Biochemist: The target is carbon monoxide dehydrogenase from Sulfobacillus.

Target sequence: MQLSGSKIIPASPDKAYALLTNPEILMRTMPGLKRLTPSESGGYAAEMEMGVAAIKGKYQGHMQIHDEVVPESYRLVLDGQGPGGFVSVNMTVAFEPHENGTLVRYEGEANVGGTIASMGQRMIHGVANYLVNQFFTAIAKEAERDMVS

Starting minibinder: ETYREKQERLIRLHRTDPEEWKKVFAREMRAFMEEIENADGDDEDDEDKVEFLFFMLLMFTEYGSEAVHEYQAELNQ

Modelled complex:
């Protein structure tokens, strides 16, 4: 399935790039992310936990950044698996100066398999868009916090 | 009704009346997915809503096989 869009972050391109690639910021902004550990193969091993006491899921995956041109672009490769299925993401992320901030563009593919895929592609696309929007909203908040001195 | 109250209600219903749970879960999933599709995204940073999303996905994968037909019928309308 294809995923694409753009968001404006109220920060310079250098700062926006740093926010999206900083593991401490990712821990505060990615829903359910519990741990990011540097991986020997590059990138980070990720651990996620979702749900409440009666129904919980633990997910493990990897996040890698390739083809970096700091602060202009990179390619994100993410995979994860756990109860109900797996996900694979390959996205290009680009940063352009914009009035009062940075326009961040993303374009790529997300593939979902396992039991969760029986939801159907329309539903999975809606979930993915929602989570991406929540992530960028949290990133924009982080950018505003750093402006307070 | 808060998202957390919906979670608790769905958990209880699955335990006490699984046949009714199938119908209620399918309707709640459809309604919530419409809510997500209509959201602008930029204005929502509600942690409870994201938690509810993941709860619904987990419940779907753990128990949803019998509710899939009703859920798919809701989608095809």
């Amino acid at each position: 399935m294809q995923l694409s869009g753009s968001k404006i972050i109220p920060a310079s391109p250098d700062k926006a790039y740093a926010l999206l690639t900083n593991p401490e910021i990712l821990m505060r902004t990615m829903p359910g992310l519990k741990r990011l550990t540097p991986s020997e193969s590059g990138g980070y091993a990720a651990e996620m936990e979702m749900g409440v006491a009666a129904i919980k899921g633990k997910y493990q995956g990897h996040m890698q950044i390739h083809d970096e041109v700091v602060p202009e672009s990179y390619r994100l490769v993410l995979d994860g698996q756990g109860p109900g299925g797996f996900v694979s993401v390959n996205m290009t992320v680009a940063f352009e100066p914009h009035e009062n901030g940075t326009l961040v563009r993303y374009e790529g593919e997300a593939n979902v398999g396992g039991t969760i895929a029986s939801m159907g592609q329309r539903m999975i696309h809606g979930v993915a868009n929602y989570l991406v929007n929540q992530f960028f909203t949290a990133i924009a908040k982080e950018a505003e916090r750093d402006m307070v001195s | 009704e808060t998202y957390r109250e919906k979670q608790e209600r769905l958990i209880r219903l699955h335990r006490t009346d699984p046949e009714e749970w199938k119908k209620v879960f399918a309707r709640e999933m459809r309604a919530f997915m419409e809510e997500i599709e209509n959201a602008d995204g930029d204005d929502e940073d509600d942690e409870d809503k994201v938690e509810f999303l993941f709860f619904m996905l987990l419940m779907f994968t753990e128990y949803g096989s019998e509710a899939v037909h009703e859920y798919q019928a809701e989608l095809n309308q």

Structural biologist: All the structures and binding changes here are computed predictions, not laboratory observations.

Biochemist: In the first trial, does valine in place of Asp45 make the binder stickier?

Structural biologist: Yes, it is predicted to be stickier, and becomes the working design. The aspartate, in a binder loop, forms a salt bridge with target Lys141. Valine instead rests against Thr137, Ala138 and Lys141, suggesting that nonpolar contact with this helix is worth more than the charge pair. Binder Asp43 also gains a salt bridge to target Lys7.

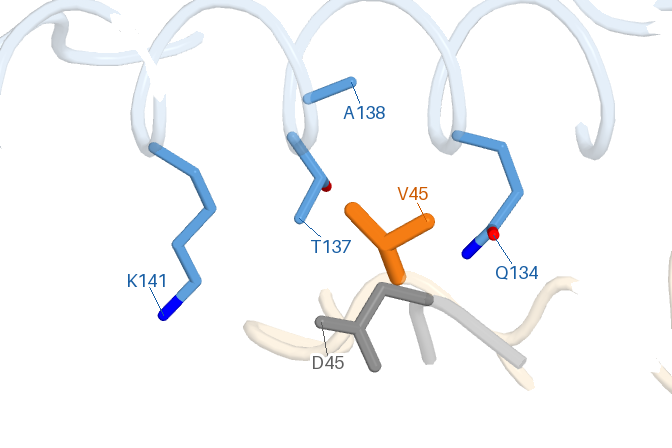
Valine (orange) in place of Asp45 (gray), with target Gln134, Thr137, Ala138 and Lys141 in blue. The close-ups each come from a single predicted structure, whose polar contacts are dashed; the text follows the consensus of the predictions, so the two can differ.

Biochemist: Is the variant with phenylalanine in place of Leu58 worse at binding than the working design?

Structural biologist: No, they're predicted to be comparable, so leucine stays. From the binder's third helix, it touches target Met50, Ile55, Lys56, Gly57 and Tyr59. The ring loses Met50 and Tyr59, though new contacts elsewhere may compensate.

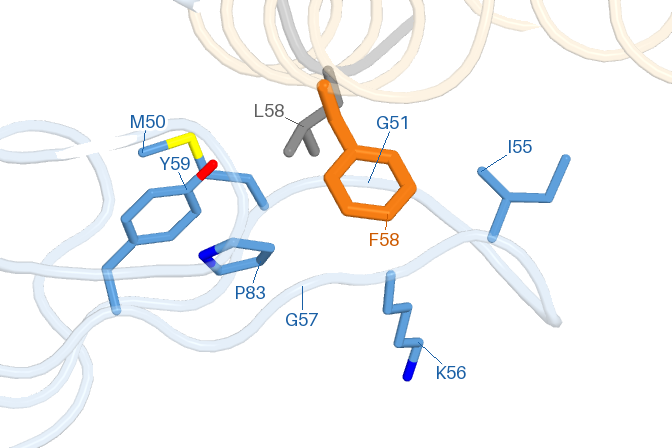
Phenylalanine in place of Leu58, with target residues including Met50, Ile55 and Tyr59.

Biochemist: Is binding gained or reduced with leucine in place of Gln72?

Structural biologist: Neither; predicted binding is unchanged, and glutamine remains. Both side chains reach target Met123 from the third helix, so extra hydrophobicity seems to add little here.

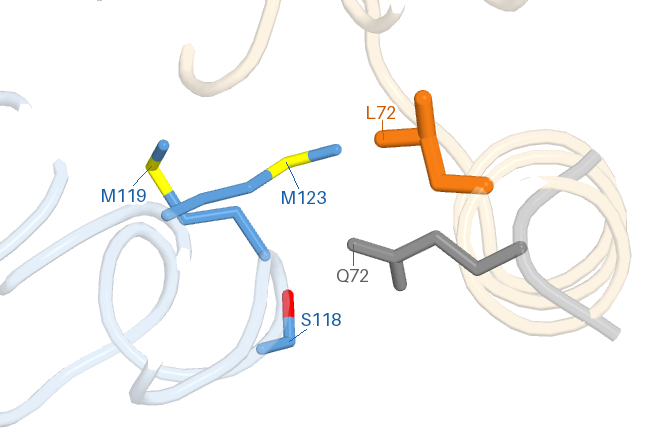
Leucine in place of Gln72, with target Ser118, Met119 and Met123.

Biochemist: Summarise what isoleucine in place of Ala39 does to binding.

Structural biologist: Computed binding is unaltered, so alanine stays. This loop alanine touches target Tyr130, whereas isoleucine finds no lasting partner. A new contact between binder Ile36 and target Val127 may offset that loss.

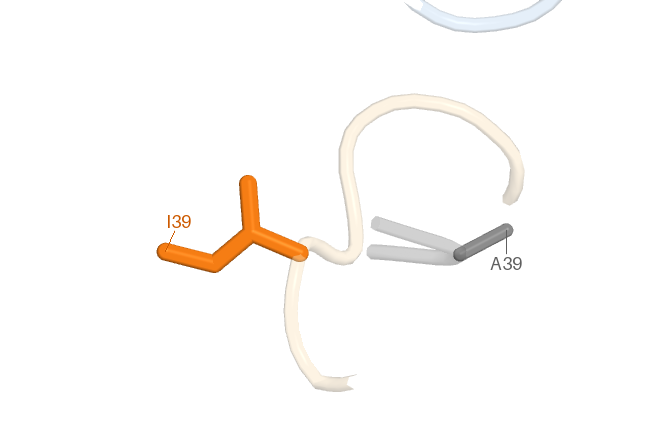
Isoleucine in place of Ala39, with the old binder overlaid on the new pose and no target residue close enough to draw.

Biochemist: Does methionine in place of Leu53 make the binder stickier?

Structural biologist: No, it is modelled as about equally sticky, and leucine is retained. Either residue on the third helix nestles against target Val127, Tyr130 and Leu131, a hydrophobic patch that apparently accepts both shapes.

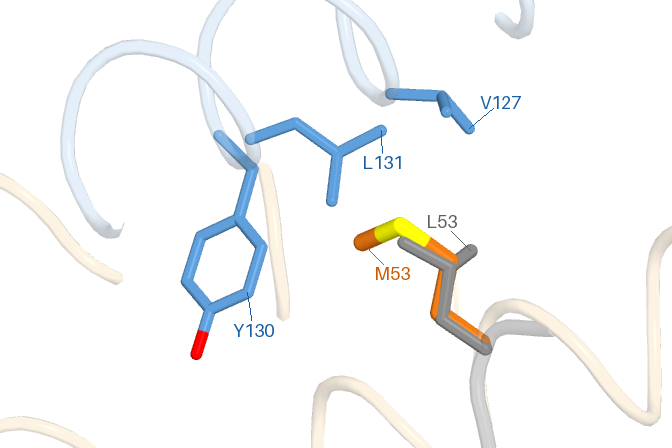
Methionine in place of Leu53, with target Val127, Tyr130 and Leu131.

Biochemist: Is binding worse with threonine in place of Glu44?

Structural biologist: No, the predictions are comparable, so threonine isn't adopted. This loop position hydrogen-bonds to target Gln134 through its backbone, which either side chain allows.

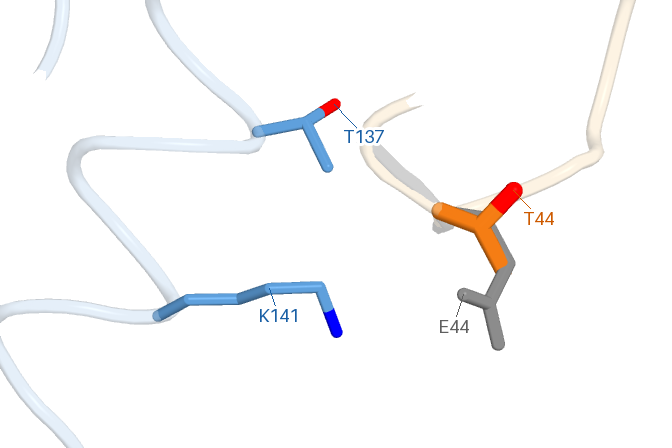
Threonine in place of Glu44, with target Thr137 and Lys141.

Biochemist: Is binding gained or reduced with proline in place of Glu44?

Structural biologist: Gained, in the prediction, and proline joins the working design. The backbone bond to target Gln134 persists, while the salt bridge to target Lys7 passes from binder Asp43 to Asp42. Since threonine makes no difference, removing the charge is an unlikely explanation. Proline's ring may instead hold the loop in a shape suited to binding.

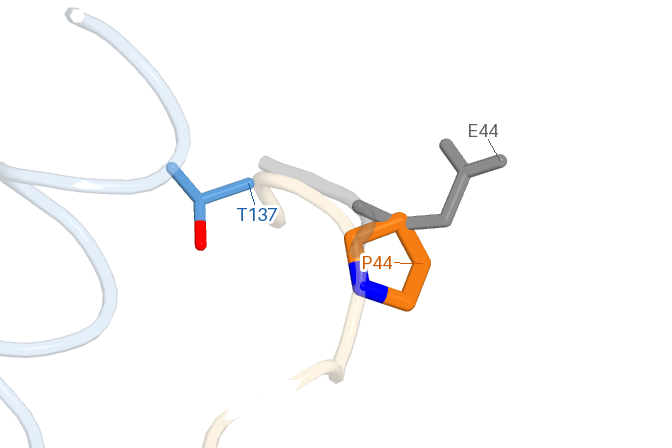
Proline in place of Glu44, with target Thr137.

Biochemist: What is the consequence of aspartate in place of Gly41?

Structural biologist: Unaltered predicted binding, so glycine stays. Aspartate keeps the loop's backbone hydrogen bond to target Lys7, and also touches and hydrogen-bonds to target Asn133. That bond may only repay the cost of taking polar groups out of water.

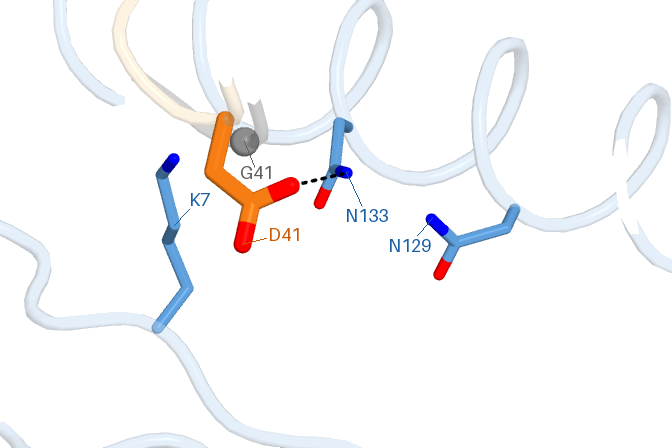
Aspartate in place of Gly41, with target Lys7, Asn129 and Asn133.

Biochemist: Does leucine in place of Asp46 make the binder stickier?

Structural biologist: No, it is predicted to be less sticky, and is set aside. Leucine reaches target Pro31, Tyr130 and Gln134, but the binder shifts. Its loop loses the backbone hydrogen bonds from positions 44 and 46 to target Gln134, and Asp42's salt bridge to target Lys7. Binder Arg30 also approaches the like-charged target Arg122. These costs probably outweigh the added packing.

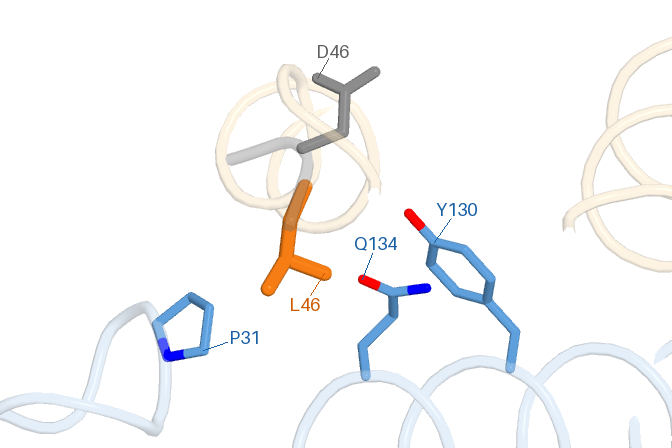
Leucine in place of Asp46, with target Pro31, Tyr130 and Gln134.

Biochemist: Is the variant with phenylalanine in place of Met29 a worse binder?

Structural biologist: No, computed binding is comparable, and methionine remains. From the second helix it lies against target Met119, while the stiffer ring only grazes Met119 and Met123, apparently making little use of its bulk.

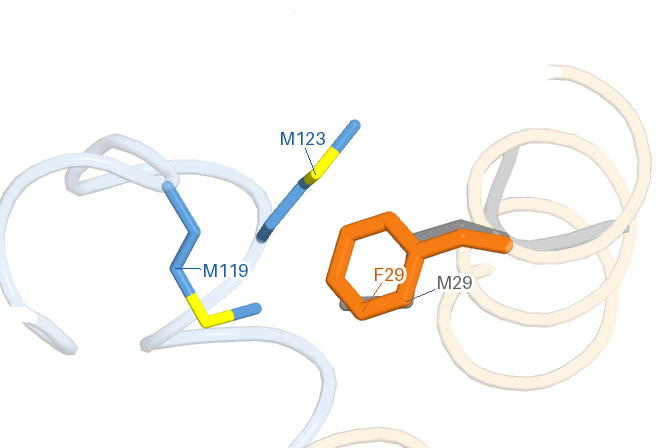
Phenylalanine in place of Met29, with target Met119 and Met123.

Biochemist: Does binding rise or fall with isoleucine in place of Val50?

Structural biologist: Neither, according to the prediction, so valine stays. Near the start of the third helix, both meet target Pro31 and Gln134; the extra carbon finds no new partner.

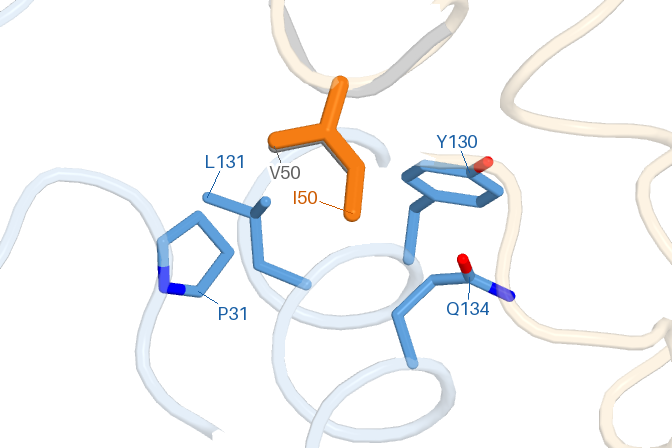
Isoleucine in place of Val50, with target Pro31, Tyr130, Leu131 and Gln134.

Biochemist: Summarise the trial of histidine in place of Tyr63.

Structural biologist: Modelled binding is unaltered, and tyrosine is kept. Either ring on the third helix merely brushes target Ile55, so there seems little to gain or lose.

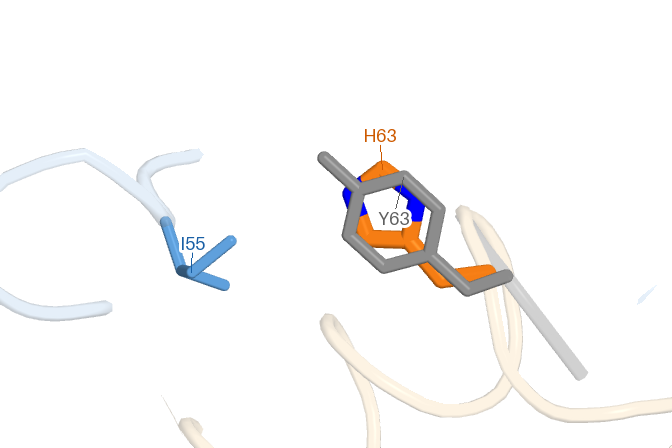
Histidine in place of Tyr63, with target Ile55.

Biochemist: Is the binder stickier with arginine in place of Tyr71?

Structural biologist: No, it is expected to be about equally sticky, so tyrosine stays. This third-helix tyrosine hydrogen-bonds to the backbone of target Met119, whereas arginine makes no persistent contact. That bond presumably contributes little.

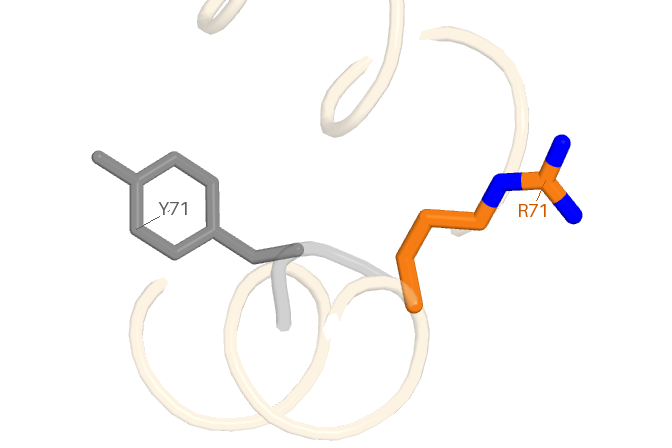
Arginine in place of Tyr71, with the old binder overlaid on the new pose and no target residue close enough to draw.

Biochemist: Is binding worse with glycine in place of Val45?

Structural biologist: Yes, it is predicted to be worse, and valine remains. Glycine gives up the contacts with target Thr137 and Ala138 and scarcely reaches Lys141. Binder Pro44 and Asp46 also lose their backbone bonds to target Gln134. Valine's advantage over both aspartate and glycine suggests that it supplies useful nonpolar packing, while glycine may also loosen the loop.

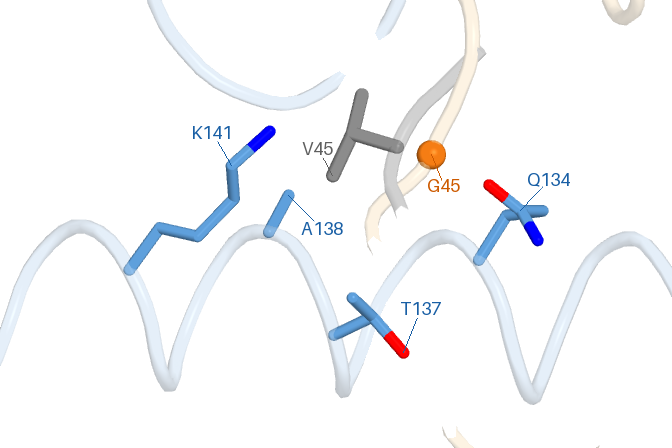
Glycine in place of Val45, with target Gln134, Thr137, Ala138 and Lys141.

Biochemist: Is binding gained or reduced with valine in place of Arg30?

Structural biologist: A gain is predicted, and the mutation enters the working design. Neither residue at this second-helix position touches the target consistently, so contacts don't explain it. Less repulsion from target Arg122 is possible, but speculative.

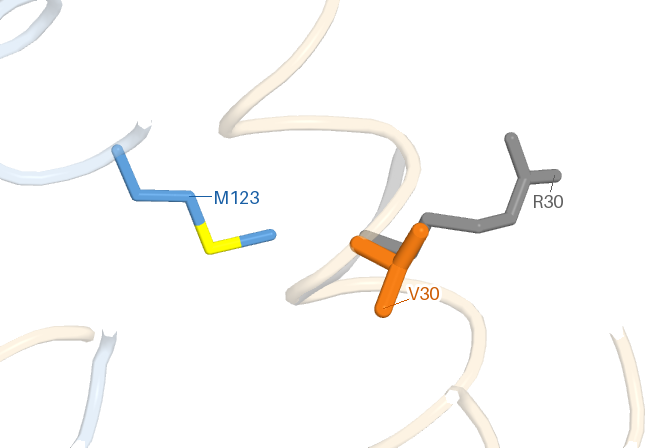
Valine in place of Arg30, with target Met123.

Biochemist: Sum up the effect of tyrosine in place of Phe60.

Structural biologist: Predicted binding is unaltered, so phenylalanine stays. Both rings on the third helix sit against target Ile116 and Met119. Tyrosine adds hydrogen bonds to target Ser118 and the Met119 backbone, perhaps just replacing bonds to water.

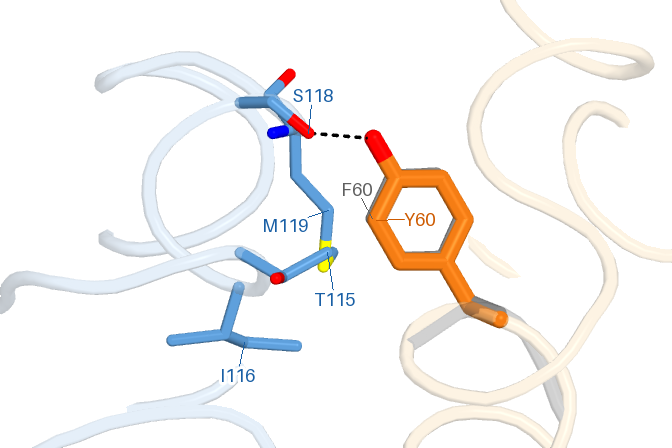
Tyrosine in place of Phe60, with target Thr115, Ile116, Ser118 and Met119.

Biochemist: Which design comes out best overall?

Structural biologist: The one with valine in place of Asp45, proline in place of Glu44 and valine in place of Arg30. Its predicted binding is far better than the starting design's, and its interface is modelled with confidence.

Final sequence: ETYREKQERLIRLHRTDPEEWKKVFAREMVAFMEEIENADGDDPVDEDKVEFLFFMLLMFTEYGSEAVHEYQAELNQ

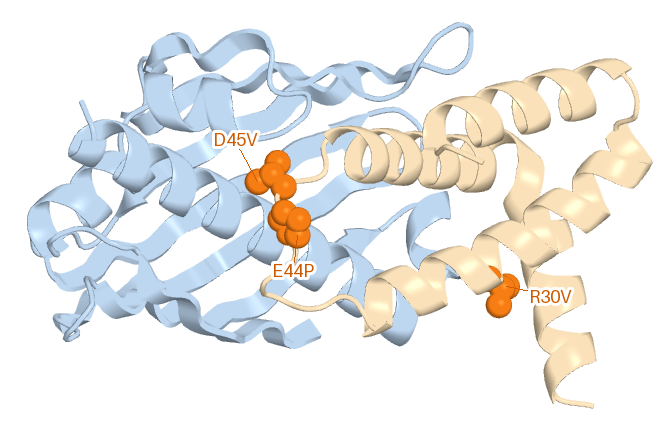
The whole final complex, with the target pale blue, the binder pale orange and the side chains that differ from the start as orange spheres.

Biochemist: What does this target want from a binder?

Structural biologist: The predictions favor a hydrophobic helical face beside a well-anchored loop. On the binder's third helix, Val50, Leu53, Phe54 and Leu57 cover target Pro31, Val127, Tyr130 and Leu131. Binder Leu58 meets target Met50 and Ile55, while binder Phe60 and Thr61 meet target Ile116. From the second helix, Met33 and Ile36 cover target Met123, Val127 and Tyr130, and binder Glu37 pairs with target Arg122. Several of these positions are never mutated, so their roles rest on the modelled structure alone.

In the binder's loop, the predictions favor proline at 44, a compact nonpolar valine at 45 and aspartate at 46, with backbone bonds to target Gln134 and a salt bridge from binder Asp42 to target Lys7. At position 30, valine is preferred to arginine.

Avoid glycine at 45 and leucine at 46, which both cost the loop those backbone bonds. Larger hydrophobic residues at 29, 39, 50 and 58, or extra hydrogen bonds from 41 and 60, bring no predicted gain.